Interviewer: The starting design is a 78-residue minibinder against heme oxygenase from Alteromonas.

Target sequence: MRNLFTALKQDTQANHSVLENTFPFSIYHDDSLFDEKAYLAILKIMSMFHQAAAEAVQQAELRAPALTPIASMINSDVIQNALNKDILALTKSSLTRDTHASDTYKTKAYADIHPNKPSTLSSNSPTSQAISAIYVWLGSSMGANIIVRRLNAMERDIPTNYYQAMAGCAKAWVSFKQEVDRLIPKLGLEDEAFVADAVTDANAWFTYLISLADVVVHDATQAVAVN

Starting design: FDFEKYANISSPEGMKEFLSAIGKEVKKDPSKELFDNFLNIVGKFQGFFFDEIDADLLAKILSTQDLVEKKYNEWRAQ

In silico complex, binder last:
Amino acid sequence: MRNLFTALKQDTQANHSVLENTFPFSIYHDDSLFDEKAYLAILKIMSMFHQAAAEAVQQAELRAPALTPIASMINSDVIQNALNKDILALTKSSLTRDTHASDTYKTKAYADIHPNKPSTLSSNSPTSQAISAIYVWLGSSMGANIIVRRLNAMERDIPTNYYQAMAGCAKAWVSFKQEVDRLIPKLGLEDEAFVADAVTDANAWFTYLISLADVVVHDATQAVAVN
Amino acid sequence: FDFEKYANISSPEGMKEFLSAIGKEVKKDPSKELFDNFLNIVGKFQGFFFDEIDADLLAKILSTQDLVEKKYNEWRAQ
């Protein structure tokens, strides 16, 4: 039986690769691809992810209070505050005078996607649901310090409050793995069925992010077709 | 310096090799080209999500990033 984190890394690699190469996230592969509208879309996607992940962790904790030590390693309020500042700054700078129709369309599309949280469509293990959400959350924080430095090096007024806050989260990764390694034996979850649940739930989070990115592609395509 | 050799790093070992090579070069001959290409190559390798914690690799990325940034800023300030 593989170690849980080895299995997570190996068996989420395909969806991780799809996400990395999917617009708007693909702009991070090359600074010449940077686009403020794509960056704004990333921040809106990540706002939905962090809200859904925090809710999933909270619900898992209610079902399994032993999860409190790992649940405390994420802070949705800090992240959402940083996102709101950046989204507001980018929204103020973005636009033509056609904003009302565009705003209504984009708001409706994101609202329609948000209710389909991955944790309600995957395993029934609260431990798997919490671990997988935090795994993807902290994994996305590991690159944030590089992203902040790349954005600052562009010598543009790109707001970086979100990625600064995420860079602060990266230090929790070691503590997270240590707490999970203590928790799994205590709960009797040292089996292949639990590892499969965790992999399933983590891939559901990546699929969720990919689906949110697909909405941005459709919105961009529709905007070009109307113009 | 041969940036094309490192254009498509796909392994931790390849990244360690790149970090060593560019760390030596930036100490000898810092430039905007080195700084820009360093950020692009590391960004391409890491992308949005870094789903592996290898404390040694992360430490090497961060320390090399600090070095390259320091040398670039010193070069700019002249």

How does it sit?

Designer: It uses its second and third helices. Binder Phe50, Ile53 and Leu58 gather around target Met142, while binder Asp66 and Glu69 form salt bridges with target Arg149. These structures and all the binding effects, however plausible, are predictions rather than measurements.

Interviewer: Each mutant is built on the best design so far, the incumbent, and compared with it. What comes of p.Asn40Tyr, p.Phe48Trp and p.Gln65Asp together?

Designer: The modelled interaction gets weaker. In the incumbent, binder Asn40 grazes target His29, binder Phe48 contacts target Glu20 and Tyr28, and binder Gln65 rests on target Ile146. The mutant has no reliable placement, and no single substitution can be blamed.

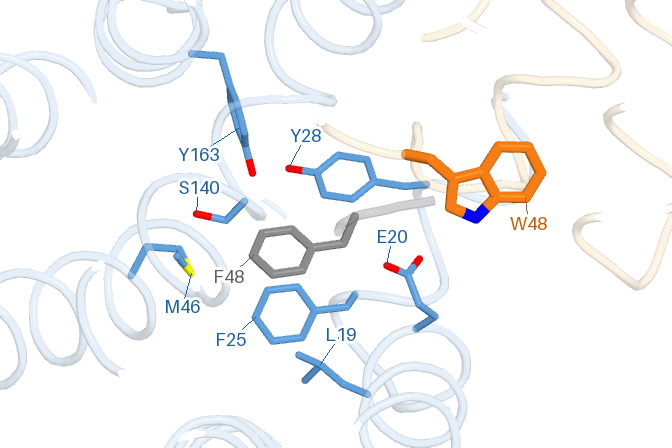
Binder p.Phe48Trp is overlaid on the earlier pose near target Glu20 and Tyr28, with the old side chain gray, the new one orange and target residues blue. Throughout, dashed lines are the polar contacts of just the one model drawn; the discussion ignores those that don't recur across predictions.

Interviewer: What about p.Arg76Lys, in helix 3?

Designer: The modelled interaction is essentially unchanged, so the incumbent stays. Lysine keeps arginine's positive charge and its salt bridge with target Glu155. Elsewhere, binder Phe50 picks up target Gly143 while binder Ile53 leaves target Met142.

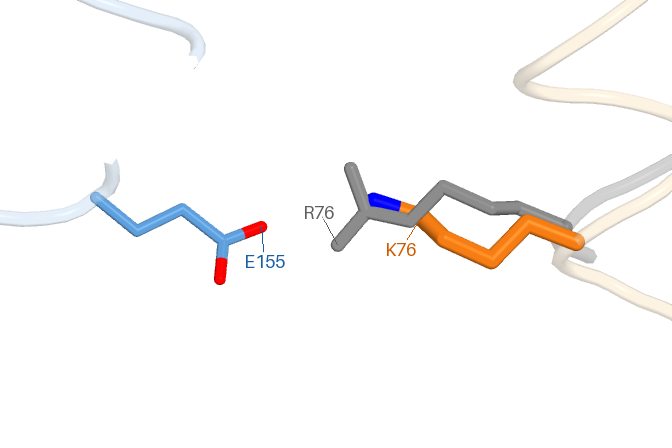
Binder p.Arg76Lys is shown beside target Glu155.

Interviewer: And p.Leu39Trp, in helix 2?

Designer: It is predicted to destabilize the complex. Leucine lies against target Arg150, where the much larger indole ring may not fit, though the mutant's position is too uncertain to tell.

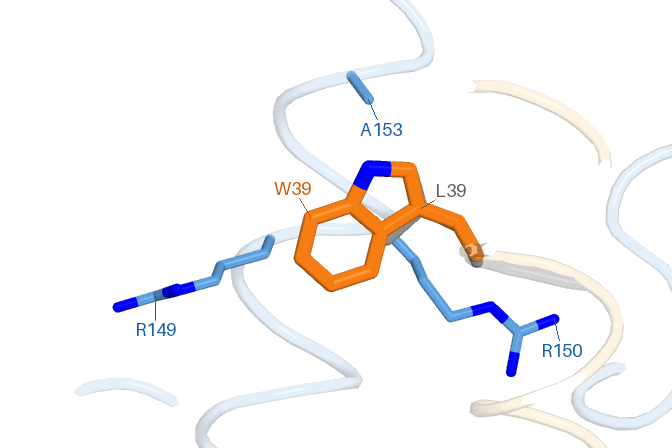
Binder p.Leu39Trp is overlaid on the earlier pose near target Arg149, Arg150 and Ala153.

Interviewer: How does p.Glu52Tyr fare?

Designer: The modelled interface deteriorates. This glutamate, at the end of helix 2, pairs with target Lys9. Neutral tyrosine cannot form that salt bridge, a plausible cause, but no dependable arrangement emerges for the mutant.

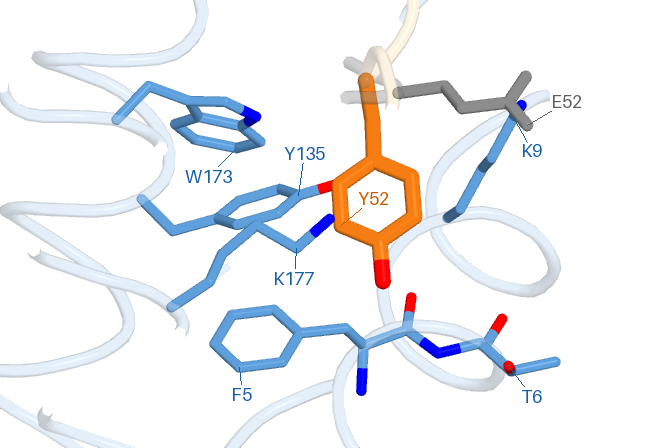
Binder p.Glu52Tyr is shown with target Phe5, Lys9, Trp173 and Lys177.

Interviewer: Suppose helix 3 takes p.Leu62Ser, p.Gln65Asp and p.Glu69Val.

Designer: Then the modelled interaction weakens. The original residues meet target Asn145, Ile146 and Arg149, respectively, and the mutant cannot be placed with confidence. Reduced packing and a missing salt bridge could both contribute.

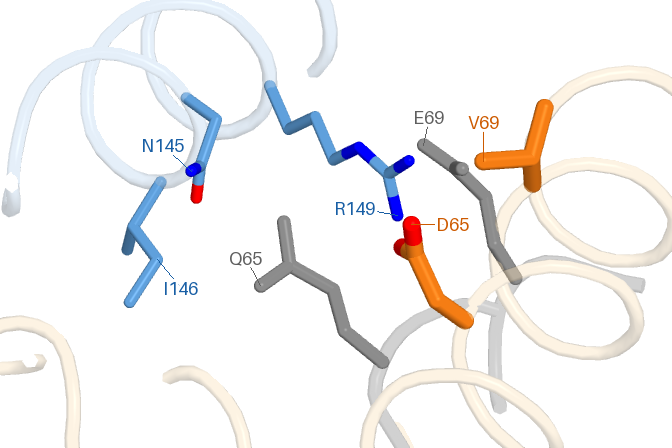
Binder p.Gln65Asp and p.Glu69Val are overlaid on the earlier pose near target Asn145, Ile146 and Arg149.

Interviewer: What does p.Phe50Leu do in helix 2?

Designer: The modelled interaction gets much stronger, and this mutant becomes the incumbent. Phenylalanine leans on target Met142. Leucine nestles among target Tyr135, Met142 and Trp173, and its backbone hydrogen-bonds to that tryptophan. The binder shifts: its Gln46 now packs against target Met142, its Asp51 against target Phe5, and its Phe48 backbone bonds to target Lys9, although its Ile53 leaves target Met142. The smaller, more flexible side chain probably lets the helix settle better into this hydrophobic patch.

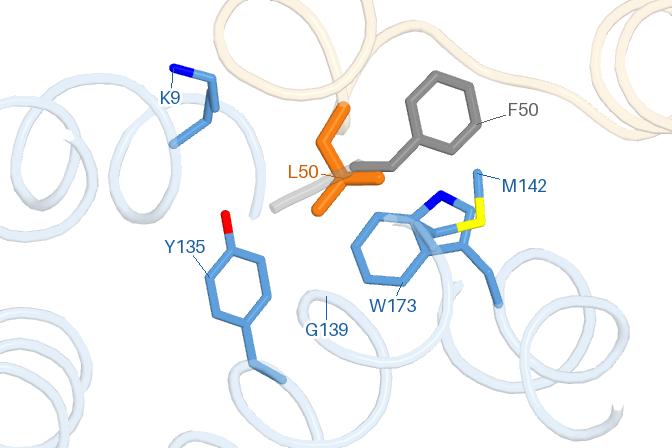
Binder p.Phe50Leu is shown near target Tyr135, Met142 and Trp173, with the old binder overlaid on the new pose.

Interviewer: And p.Leu58Glu, in helix 3?

Designer: The modelled interface deteriorates sharply. Leucine sits against target Met142, Lys171 and Val174, whereas the mutant finds no convincing fit. Despite the nearby lysine, burying a carboxylate against methionine and valine is likely to be costly, because it must shed its water.

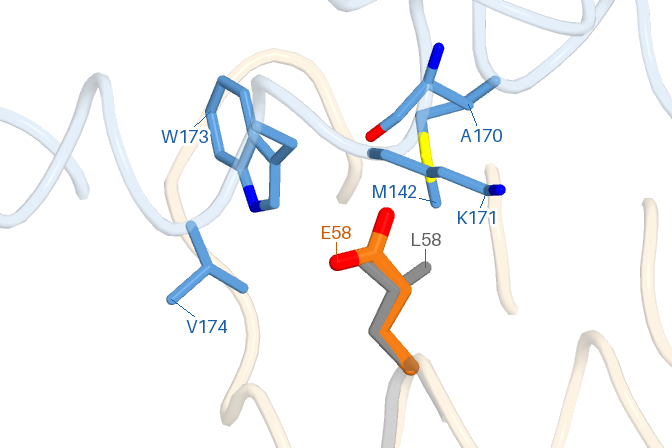
Binder p.Leu58Glu is overlaid on the earlier pose near target Met142, Lys171 and Val174.

Interviewer: What happens with p.Arg76Leu?

Designer: It is predicted to destabilize the complex greatly. Arginine rests on target Ala153, hydrogen-bonds to its backbone and pairs with target Glu155. Leucine's side chain can make neither polar contact, which may be why the mutant lacks a trustworthy placement.

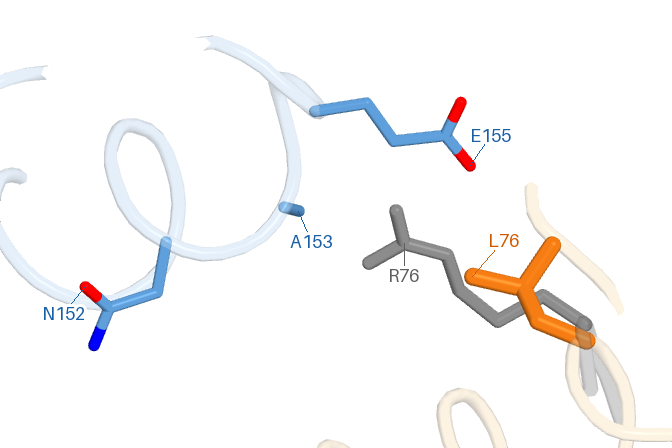
Binder p.Arg76Leu is overlaid on the earlier pose near target Ala153 and Glu155.

Interviewer: How about p.Gln65Tyr?

Designer: The modelled interaction becomes far weaker. In the incumbent, this helix 3 glutamine lies along target Arg149. A rigid aromatic ring may be too bulky there, but the mutant's geometry is unresolved.

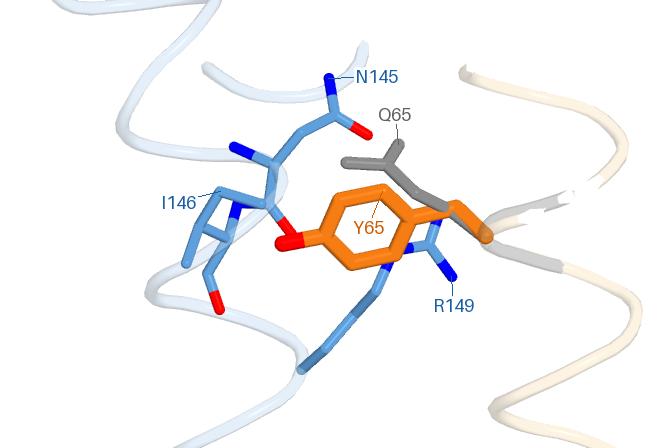
Binder p.Gln65Tyr is overlaid on the earlier pose near target Asn145, Ile146 and Arg149.

Interviewer: And p.Gln65Leu at the same position?

Designer: The modelled interface improves, so this joins p.Phe50Leu in the incumbent. Leucine keeps the contact with target Arg149 and adds target Asn145. Arginine has a hydrocarbon stem beneath its charged tip, and a nonpolar residue of about glutamine's size may cover it without tyrosine's bulk.

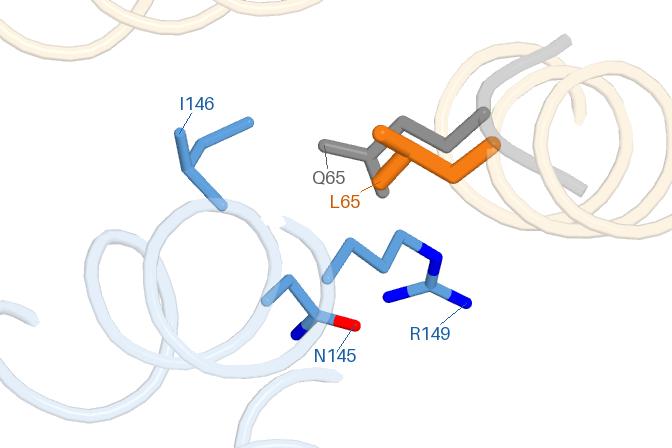
Binder p.Gln65Leu is shown with target Asn145, Ile146 and Arg149.

Interviewer: What is the effect of p.Arg76His?

Designer: The modelled interaction holds about level, and the incumbent keeps arginine. Histidine gives up the contacts with target Ala153 and replaces the salt bridge to target Glu155 with a hydrogen bond. Binder Asp51 also gains a hydrogen bond to target Thr6. Taken with lysine and leucine, this suggests that polarity matters here more than a full charge.

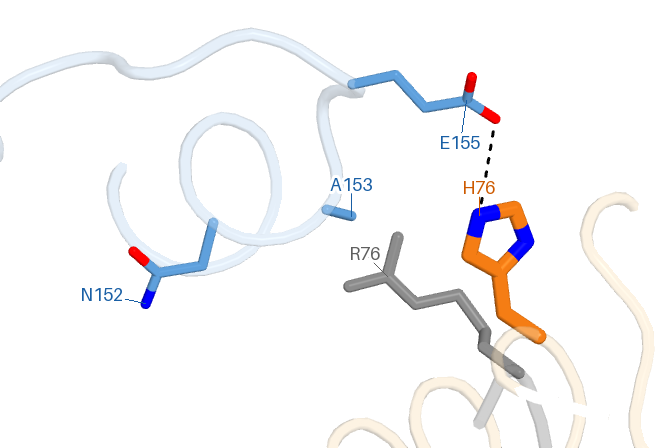
Binder p.Arg76His is shown with target Asn152, Ala153 and Glu155.

Interviewer: What about combining p.Phe48Trp, p.Ala55Gln and p.Glu69Asn?

Designer: Together they are predicted to destabilize the complex severely. Binder position 48 loses its backbone hydrogen bond to target Lys9 and only brushes it. Binder Gln55 makes fuller contact with target Val174 than alanine does, while binder Asn69 stays against target Arg149 without the salt bridge. Binder Gln46 also loses its bond to the target Met142 backbone, and binder Leu50 its packing against that methionine and its bond to target Trp173. These central losses may explain the result, but cannot be traced to one substitution.

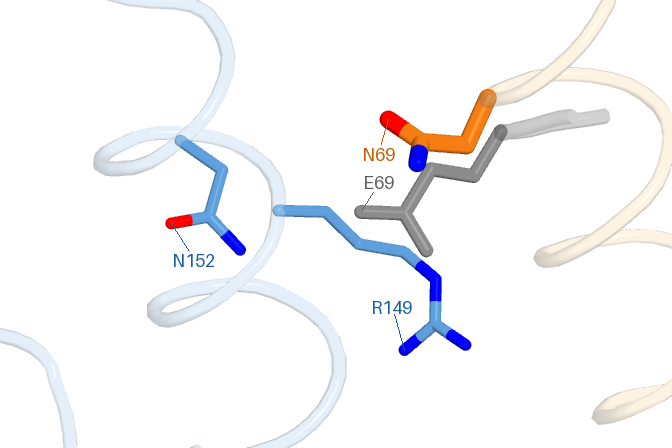
Binder p.Glu69Asn is shown with target Arg149 and Asn152.

Interviewer: How does p.Leu62Met do in helix 3?

Designer: The modelled interface is about as good as before, so the incumbent stands. Leucine only skims target Asn145 and Lys171, and methionine adds equally faint contacts with target Arg149 and Ala167. Binder Leu65 gains target Ile146, while binder Arg76 loses its salt bridge to target Glu155.

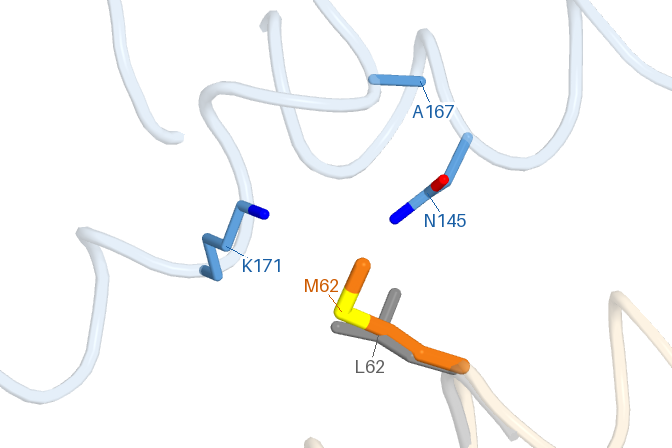
Binder p.Leu62Met is shown with target Asn145, Ala167 and Lys171.

Interviewer: And p.Asn40Asp with p.Asp51Ile and p.Leu58Asp?

Designer: The modelled interaction gets much weaker. Binder position 40 loses its hydrogen bond to target Arg150. Binder position 51 trades target Lys9 and Lys177 for Gly139, Met142 and Trp173. Binder Asp58 abandons leucine's packing to bond with target Trp173 and Lys177. The pose shifts, giving binder Phe48 new contacts but pulling binder Phe35 off target Arg149 and Ala153, and binder Leu50 off target Met142. The new contacts apparently fail to repay those displaced, though each substitution's share is unknown.

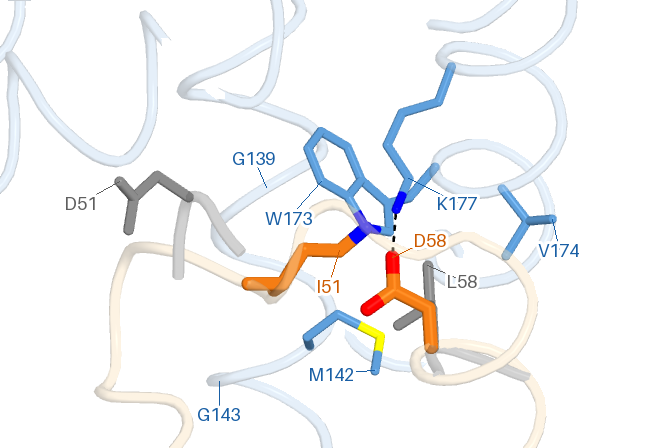
Binder p.Asp51Ile and p.Leu58Asp are shown near target Met142, Trp173 and Lys177, with the old binder overlaid on the new pose.

Interviewer: What follows from p.Leu58Lys, p.Asp66Arg and p.Glu69Val?

Designer: The modelled interface deteriorates greatly, with no credible pose. A charge replaces the leucine beside target Met142 and Val174, and both acidic partners of target Arg149 disappear, one becoming a potentially repulsive arginine. Any of these could contribute.

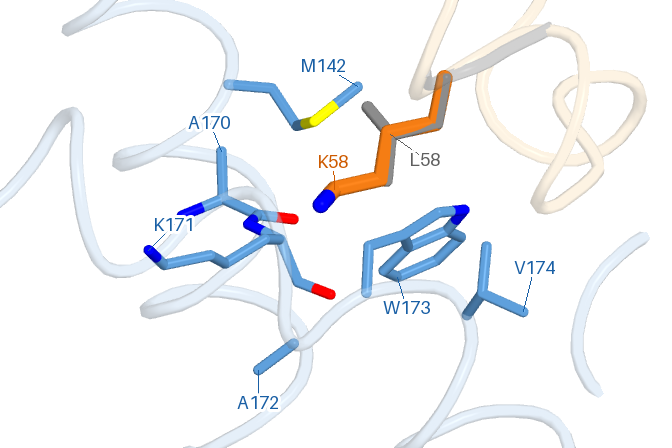
Binder p.Leu58Lys is overlaid on the earlier pose near target Met142, Lys171 and Val174.

Interviewer: What about p.Phe48Asn, p.Phe49His and p.Tyr72Phe?

Designer: They are predicted to stabilize the complex, and all enter the incumbent. In helix 2, binder Asn48 keeps the backbone bond to target Lys9 and adds a hydrogen bond to target Gln13. Binder position 49 goes from grazing target Lys9 to having no lasting contact. In helix 3, binder Phe72 settles against target Ala153, which tyrosine hardly reaches. Binder Asp51 gains packing against target Thr6, and binder Leu58 loses target Lys171. The added bond and packing may both help, but their effects cannot be separated.

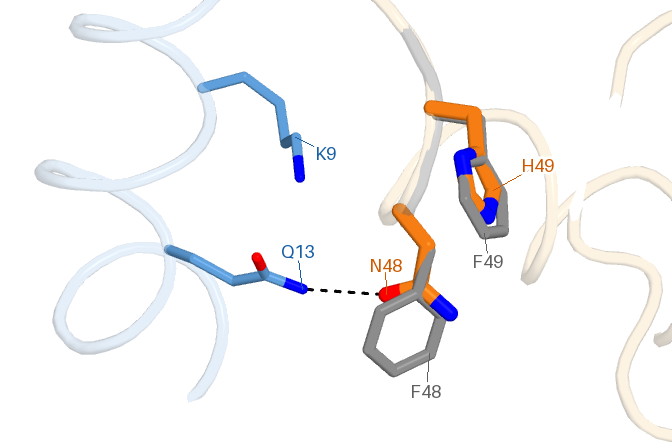
Binder p.Phe48Asn and p.Phe49His are shown with target Lys9 and Gln13.

Interviewer: Which design is best overall?

Designer: The one carrying p.Phe48Asn, p.Phe49His, p.Phe50Leu, p.Gln65Leu and p.Tyr72Phe. Its modelled interaction is far stronger than the starting design's, and its interface is confidently predicted.

Final design: FDFEKYANISSPEGMKEFLSAIGKEVKKDPSKELFDNFLNIVGKFQGNHLDEIDADLLAKILSTLDLVEKKFNEWRAQ

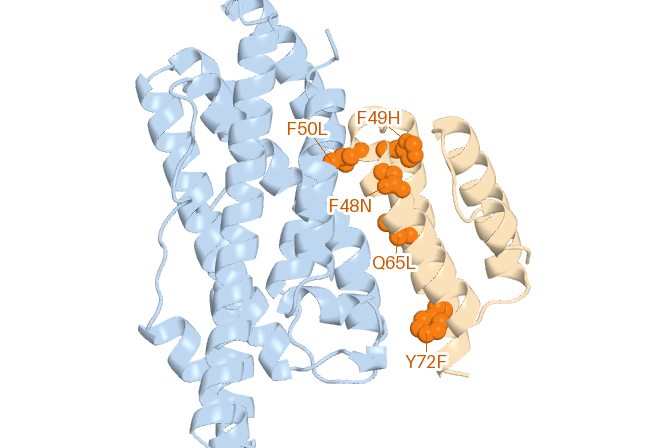
The whole final complex shows the target in pale blue and the binder in pale orange, with side chains that differ from the start as orange spheres.

Interviewer: So what does this target want from a binder?

Designer: The predictions favor medium-sized hydrophobic side chains at the center: binder Leu50 among target Tyr135, Met142 and Trp173, binder Leu58 against target Met142 and Val174, and binder Leu65 along target Asn145 and Arg149. Binder Phe35, Leu39, Val42 and Phe72 extend that cover from target Ile146 to Ala153.

Around it, they favor matched polar groups. Binder Asp66 and Glu69 pair with target Arg149, and binder Asn40, Asn48 and Asp51 hydrogen-bond to target Arg150, Gln13 and Thr6, respectively, though these positions change only in combinations. Binder position 76 accepts arginine, lysine or histidine.

They disfavor a charge at binder position 58, large aromatic rings at 39, 50 and 65, tyrosine in place of Glu52, leucine at 76, and combinations that strip target Arg149 of its acidic partners.